Client: My target is a deazaflavin-dependent oxidoreductase of the nitroreductase family, from Mycobacteriaceae. The site spans several strands and neighbouring loops and helices, and my binder is an 86-residue helical miniprotein.

Target: MAIIEHTGRKSGKSYQTPVVAFVVGGTLSEVLNYGTKSDWVRNVESAGSAPVVHQGKRYELTSPRILPLDSAEPPPAVRVIRGPTRSALHATLTPP

Starting binder: GIDYERVFEESLEDAKEYLRRKGVEEIDVEELFDEAERRFGREWRSEKEKYKEADDEEDRRHYFESYMNFLADAFSLAVIFVFANQ

Folding the sequences together gives this model.
């Protein structure tokens, strides 16, 4: 479980959204099976970065990209779901 | 407004059917989704309650979408579990 902190694109309101994400090798990947247009995804893409809390520690999510699940960058586990309509948010996590 | 329970139940059944078509029939898909609900459902039920109490359209949309993200996360867990057990 990771908590994504993000800010409304127009309102400036702060939100915290719980997600189940793969955190591996200094990266975060979250499978977007329901949709890529949800507020947290759009807010993170708009800001280009977001604070993340994972296992009680804070990180900075940077370089967010929406990638097909069969791309090379996501962990092997996410590639099992392969399909042209499925994507992941994949990003770098850097320590504070 | 939106009937949260109906949309959730319909989307859940669609996700389970998808997994079955991908050949995950040897694994109890129902049990995998029940496990995800036990582990993370409390957080997402909290988001549903925030949706019901929200006065502002942005808050309502945010919390509704956060609750619906449960399906994406539960699906991801089911895939990890299947992968890890092969």
């Amino acid at each position: 479980m990771a908590i994504i902190e993000h800010t409304g694109r127009k309102s400036g309101k702060s939100y915290q959204t719980p997600v189940v994400a793969f955190v591996v090798g200094g990266t975060l990947s979250e499978v977007l099976n329901y949709g890529t247009k949800s507020d947290w995804v759009r807010n993170v893409e708009s800001a280009g970065s977001a604070p993340v809390v994972h296992q009680g520690k804070r990180y900075e999510l940077t370089s967010p990209r929406i990638l097909p699940l069969d791309s090379a960058e996501p962990p092997p586990a996410v590639r099992v779901i392969r399909g042209p309509t499925r994507s992941a948010l994949h990003a770098t996590l850097t320590p504070p | 407004g939106i009937d949260y329970e109906r949309v959730f139940e319909e989307s859940l059944e669609d996700a389970k059917e998808y997994l079955r078509r991908k050949g995950v029939e040897e694994i109890d898909v129902e049990e995998l989704f029940d496990e995800a609900e036990r582990r993370f459902g409390r957080e997402w039920r909290s988001e549903k309650e925030k949706y019901k109490e929200a006065d502002d359209e942005e808050d309502r949309r945010h919390y509704f979408e956060s609750y619906m993200n449960f399906l994406a996360d539960a699906f991801s867990l089911a895939v990890i579990f299947v992968f890890a057990n092969q």

Consultant: All structures and binding changes here are a model's predictions, not observations. We compare each variant with the template, the best binder so far.

Client: Take H62G+F75K+L77F+F83G. Binder H62 touches target Y15 and hydrogen-bonds to T17, binder L77 meets target V20, and the phenylalanines make little or no contact. Does the modelled complex tighten or loosen?

Consultant: It loosens, and no reliable pose emerges. Two glycines may destabilize the third helix, but the four effects are inseparable.

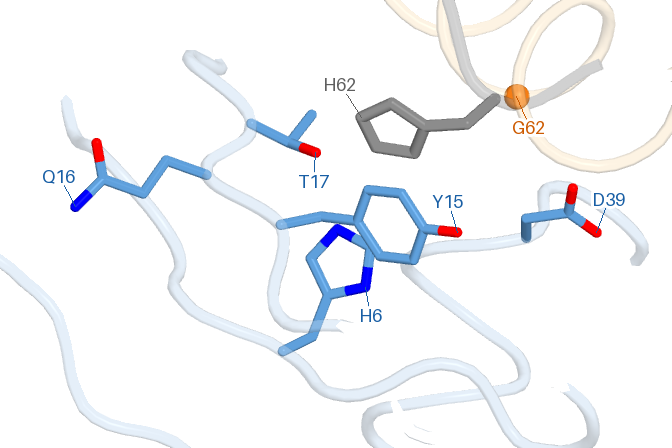
H62G near target Y15 and T17, with the old side chain gray, the new one orange and target residues blue. Each close-up shows one of several predicted models, with close polar atoms joined by dashes; the text follows the consensus of the predictions, so the two can differ.

Client: What is D14A+E47Q+F64Y+S76N likely to do? Binder E47 rests on target P18, binder S76 grazes target N33, and the others lack steady contact.

Consultant: Likely enhance binding, so it becomes the template. Binder N76 now lies against target I81, which binder A14 brushes, while binder Q47 keeps target P18. The added coverage may explain the gain.

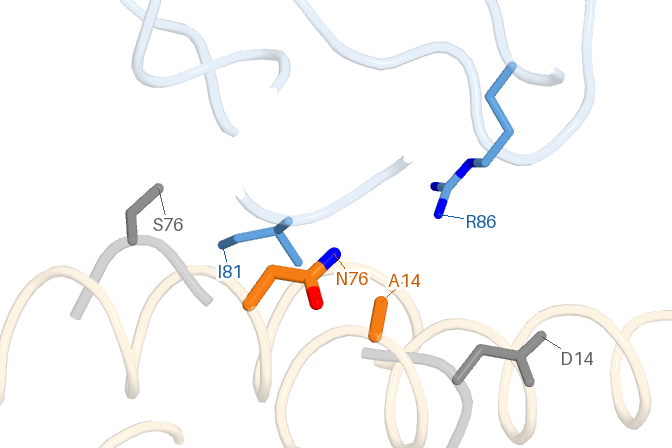
S76N and D14A near target I81 and R86, with the old binder laid onto the new pose.

Client: I might order S11M+E65H+L77V. Binder S11 skims target N33 and R86, binder E65 touches target S38 and hydrogen-bonds to D39's backbone, and binder L77 meets target V20. Better or worse?

Consultant: Better, by prediction, and all three carry forward. Binder H65 settles against target Y34 and S38, while the other two touch only lightly. Removing a negative charge beside target D39 plausibly helps.

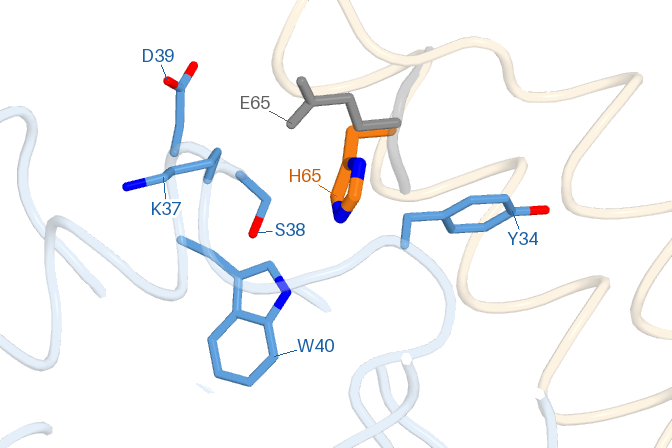
E65H among target Y34, S38 and D39.

Client: Would swapping in N69Q improve our hit? Binder N69 hydrogen-bonds to target E30 and N33 and touches Y34.

Consultant: Yes, a predicted improvement, and our new template. Binder Q69 keeps target Y34 and now touches and hydrogen-bonds to W40. One extra methylene apparently brings the amide within reach of that ring.

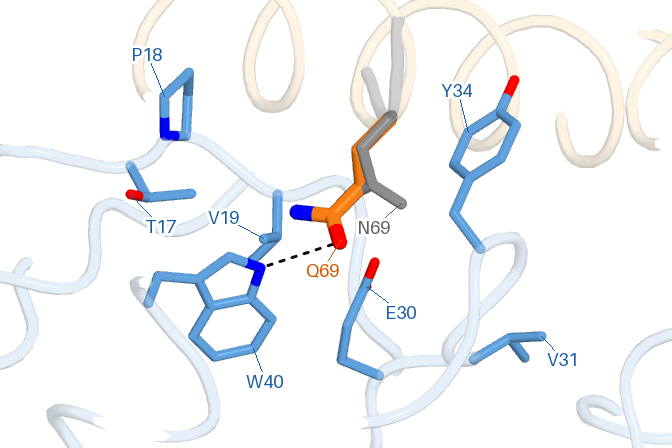
N69Q near target E30, Y34 and W40.

Client: Binder F33, in the second helix, has no steady target contact. Does F33E tighten or loosen the modelled complex?

Consultant: It loosens it greatly. The glutamate makes no steady contact either, yet binder contacts with target V80, Y34 and N33 disappear, despite new ones with R82. Perhaps the phenylalanine supports the binder's core, where a charge would be costly.

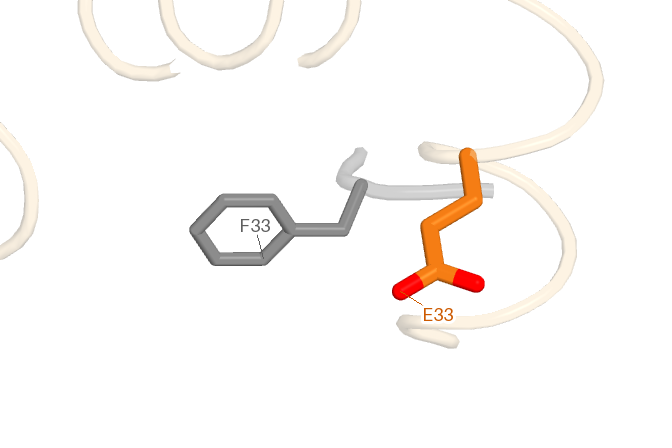
F33E, with no target residue close enough to draw.

Client: What is E43Y+H65R+A74L likely to do? Binder E43 touches target M1, binder H65 meets target Y34 and S38, and binder A74 grazes target V20.

Consultant: Likely diminish binding sharply. Binder Y43 adds target P18, and binder R65 trades its contacts for a salt bridge with target D39. However, binder L74 loses contact and binder Q69 leaves target W40. The new charge pair seemingly cannot offset the disrupted aromatic contacts.

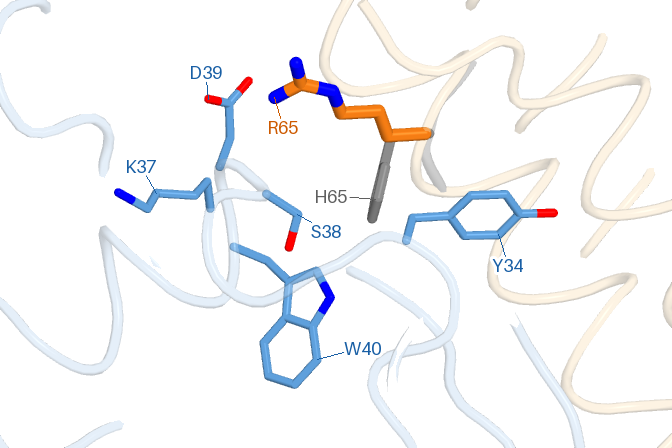
H65R near target Y34, D39 and W40.

Client: Should I order V7P+E58L+A72V+I80L? Binder V7 touches target Y34, binder A72 meets target N33 and Y34, and binder E58 hydrogen-bonds to target S11 and touches Y15. Binder I80 has no steady contact.

Consultant: Predicted binding is far worse. Binder L80 gains target F22 and I81, but binder P7 and V72 lose target Y34, and binder L58 cannot form the hydrogen bond. Proline may also distort the first helix.

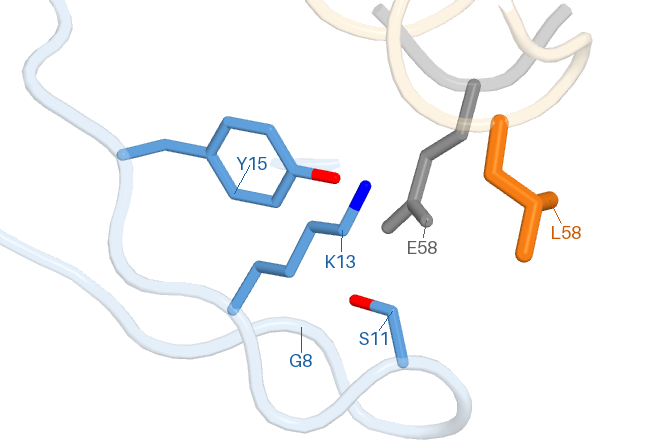
E58L beside target S11 and Y15.

Client: Would F8L+E43D+Q69L+A72I improve our hit? Binder F8 brushes target Y34, binder E43 touches target M1, binder Q69 holds target Y34 and W40, and binder A72 meets target N33 and Y34.

Consultant: No, a large predicted setback. Binder D43 adds target P18, but binder L69 merely skims target S38, and binder L8, H65, M68 and I72 all lose target Y34. Losing the amide and crowding position 72 are plausible causes.

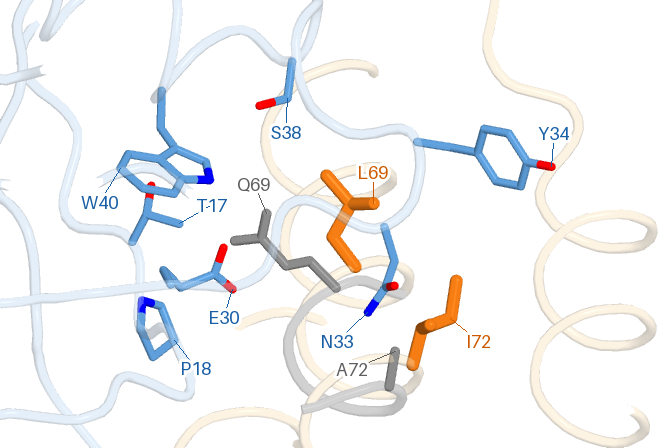
Q69L and A72I near target N33, Y34 and W40.

Client: Consider V7I+E10F+F40L+Y63K. The original residues touch target Y34, P84, V20 and Y15, respectively. Is the modelled complex tighter or looser?

Consultant: Much looser. None of the replacements holds a steady contact, and the pose shifts, taking binder I2 and Y4 off target Y34. These scattered contacts may together set the binder's orientation.

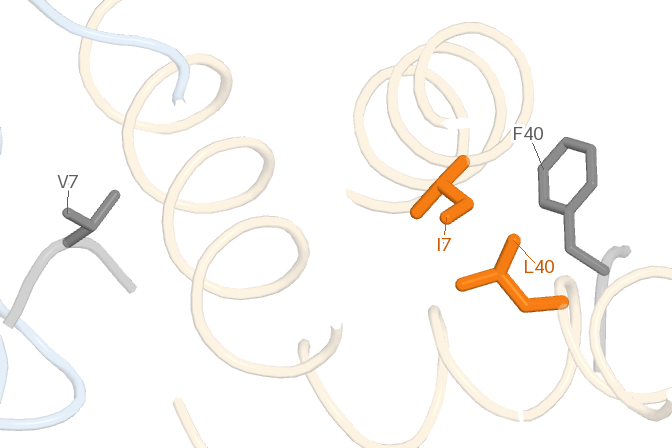
V7I and F40L, with the old binder laid onto the new pose and no target residue close enough to draw.

Client: What is A72G likely to do? That alanine nestles against target N33 and Y34.

Consultant: Likely diminish binding greatly. Glycine only brushes target N33, and binder H65, M68 and Q69 lose interactions with target Y34, despite new bonds to D39 and E30. Alanine's methyl probably fills a small space while steadying the helix.

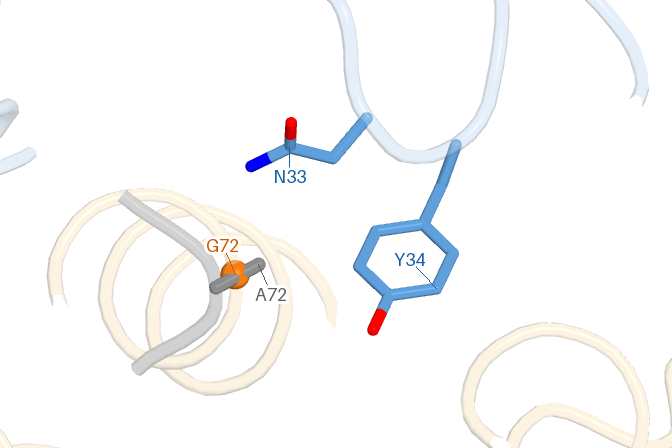
A72G beside target N33 and Y34.

Client: I'm weighing E58D+H62N+F70Y+A74K. Binder E58 bonds to target S11 and, like binder H62, touches target Y15. Binder F70 covers target M1, P18, V19 and V20, and binder A74 grazes that last valine. Better or worse?

Consultant: Far worse, by prediction, with a shifted pose. Binder N62 gains hydrogen bonds to target D39 and N43, but binder D58 touches only lightly, and binder Y70 and K74 lose contact. Added polarity probably suits that hydrophobic patch poorly.

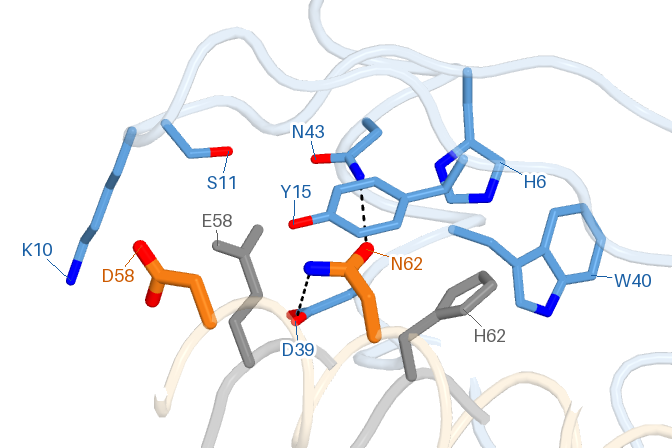
H62N and E58D near target S11, Y15, D39 and N43.

Client: Would L32I+D34R+E43V improve our hit? Of these, only binder E43 has a steady contact, with target M1.

Consultant: Yes, a large predicted improvement, making this the template. Binder V43 touches target M1 and P18, and binder D59 now leans on target Y15. Valine may suit that nonpolar surface, but tyrosine and aspartate reached the same pair in losing variants. The other two substitutions, though still out of contact, could contribute.

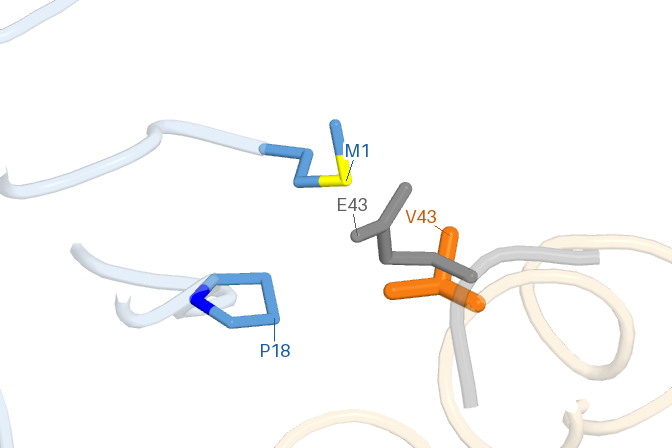
E43V beside target M1 and P18.

Client: Binder E26 sits in a loop without steady target contact. Does E26D tighten or loosen things?

Consultant: Neither; the modelled binding is about unchanged, so the template stays. Aspartate keeps the charge and also stays clear of the target, which probably explains it.

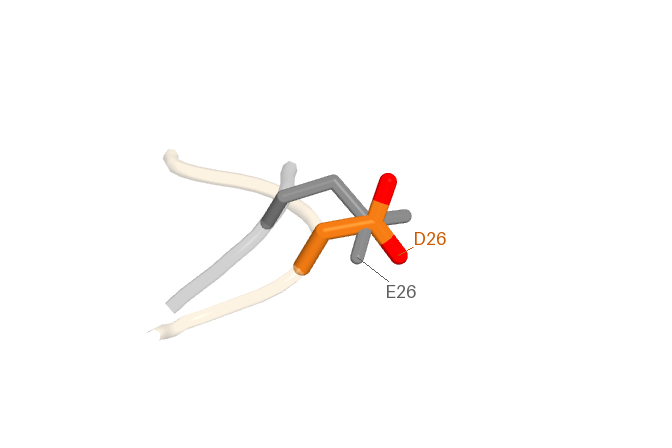
E26D, with no target residue near enough to draw.

Client: What is I2D+R21S+A72G likely to do? Binder I2 touches target Y34, binder A72 meets target N33, and binder R21 has no steady contact.

Consultant: Likely diminish binding severely. Binder D2, Y4 and V7 all lose target Y34, although binder Y64 gains it. A72G was damaging alone, and replacing a hydrophobic contact with a charge may compound that.

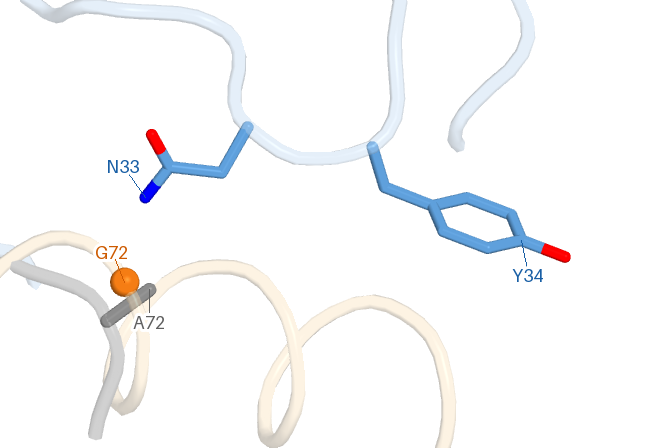
A72G near target N33 and Y34.

Client: Should I order M11S+Y18F+Q47V+Q69N? Binder M11 skims target N33 and P84, binder Y18 touches target V80 and I81, binder Q47 meets target P18, and binder Q69 holds target Y34 and W40.

Consultant: Predicted binding is worse. Binder F18 and V47 keep their partners, and binder S11 still skims target P84. Binder N69 returns to target E30 and N33, giving up W40. That reverses an earlier gain, making it the leading suspect.

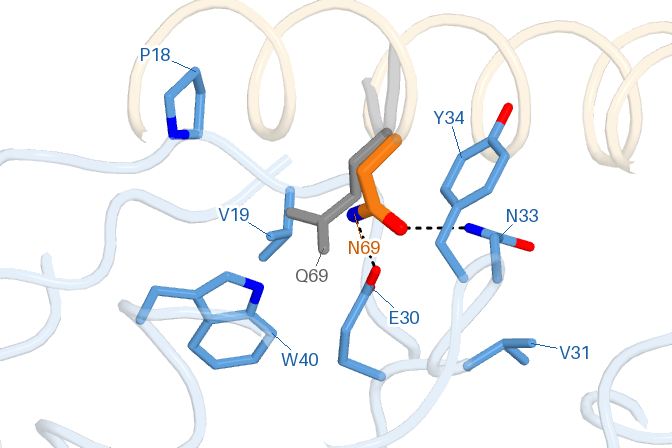
Q69N among target E30, N33, Y34 and W40.

Client: Would F40W+D73H+A74K improve our hit? All three original residues touch target V20, the alanine only faintly. Binder D73 also hydrogen-bonds to that valine's backbone and lies near the like-charged target E30.

Consultant: No, a major predicted setback. Binder H73 bonds to target N33 and V31's backbone instead, binder W40 moves to target M1, and binder K74 loses contact. Any relief of repulsion seems outweighed by the disturbance around target V20.

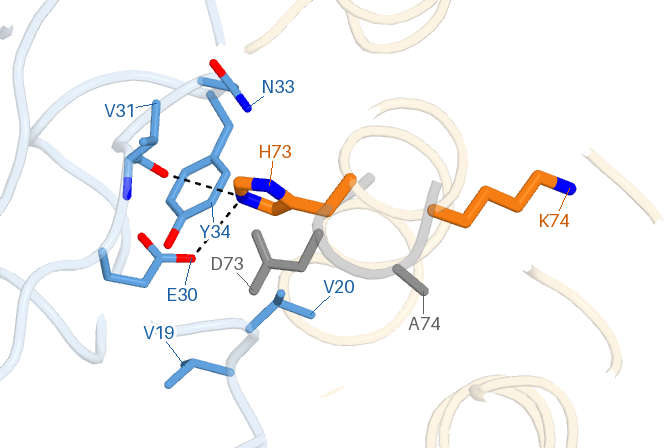
D73H and A74K near target V20, E30, V31 and N33.

Client: Binder E58 hydrogen-bonds to target S11 and rests on Y15. Does E58F tighten or loosen the modelled complex?

Consultant: It loosens it. Phenylalanine only grazes target Y15, and binder R61 loses its packing with target D39, though binder Y63 gains target Y15. Given the leucine and aspartate variants, this position probably needs both glutamate's reach and its hydrogen bonding.

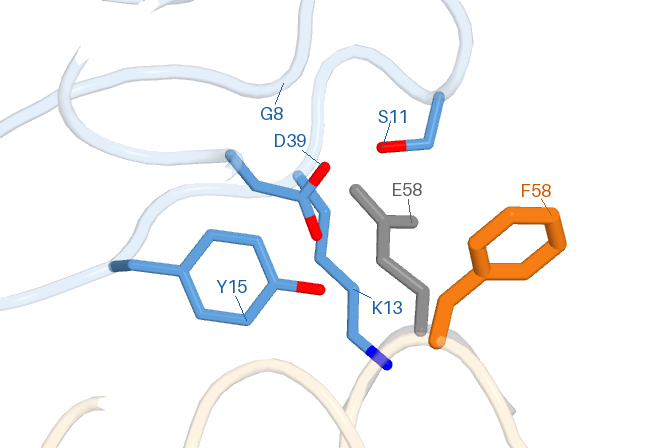
E58F near target S11, Y15 and D39.

Client: What is I2W likely to do? That isoleucine lies against target Y34.

Consultant: Likely diminish binding. Tryptophan touches target Y34, K37 and S38, but binder M68 loses its backbone hydrogen bond with target Y34, and binder Q69 slips off that ring. The bulk seems to displace more useful contacts.

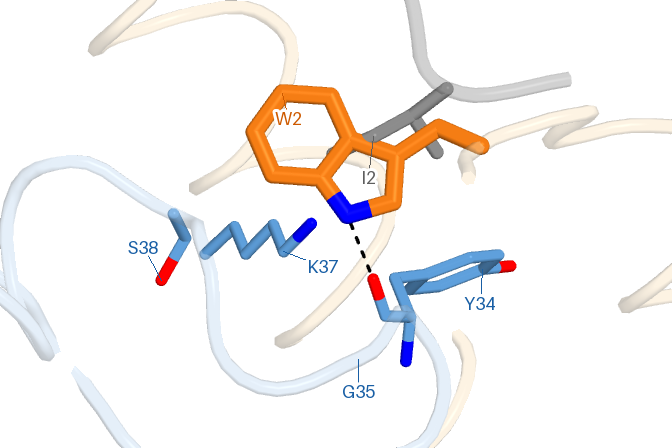
I2W beside target Y34, K37 and S38.

Client: Which design is best overall?

Consultant: The template carrying S11M+D14A+L32I+D34R+E43V+E47Q+F64Y+E65H+N69Q+S76N+L77V. It is predicted to bind far better than the start, with a confidently modelled interface.

Final binder: GIDYERVFEEMLEAAKEYLRRKGVEEIDVEEIFREAERRFGRVWRSQKEKYKEADDEEDRRHYYHSYMQFLADAFNVAVIFVFANQ

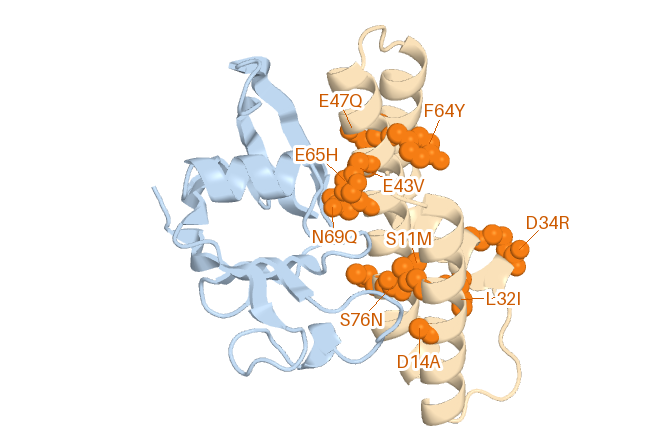
The final complex, with the target pale blue, the binder pale orange and side chains differing from the start as orange spheres.

Client: So what does this target want?

Consultant: The predictions favor surrounding target Y34 with binder I2, Y4, V7, H65, M68 and Q69, whose long amide also reaches target W40. Beside target N33, they favor alanine at binder position 72.

Target M1, P18, V19 and V20 suit nonpolar partners, here binder F40, V43, F70 and V77, with binder D73 bonding to the target backbone. Binder Y18, N76, V79 and I80 cover target I81. The polar edge pairs binder E58 with target S11, binder D56 and D59 with target K13, binder H62 with target Y15, and binder R61 with target D39.

Single substitutions argue against glycine at binder position 72, tryptophan at 2, phenylalanine at 58 and glutamate at 33. Larger residues at 72 or 74 also look unfavorable, though they appear only in combinations. Above all, the predictions discourage gaining new contacts at the expense of those around target Y34 and W40.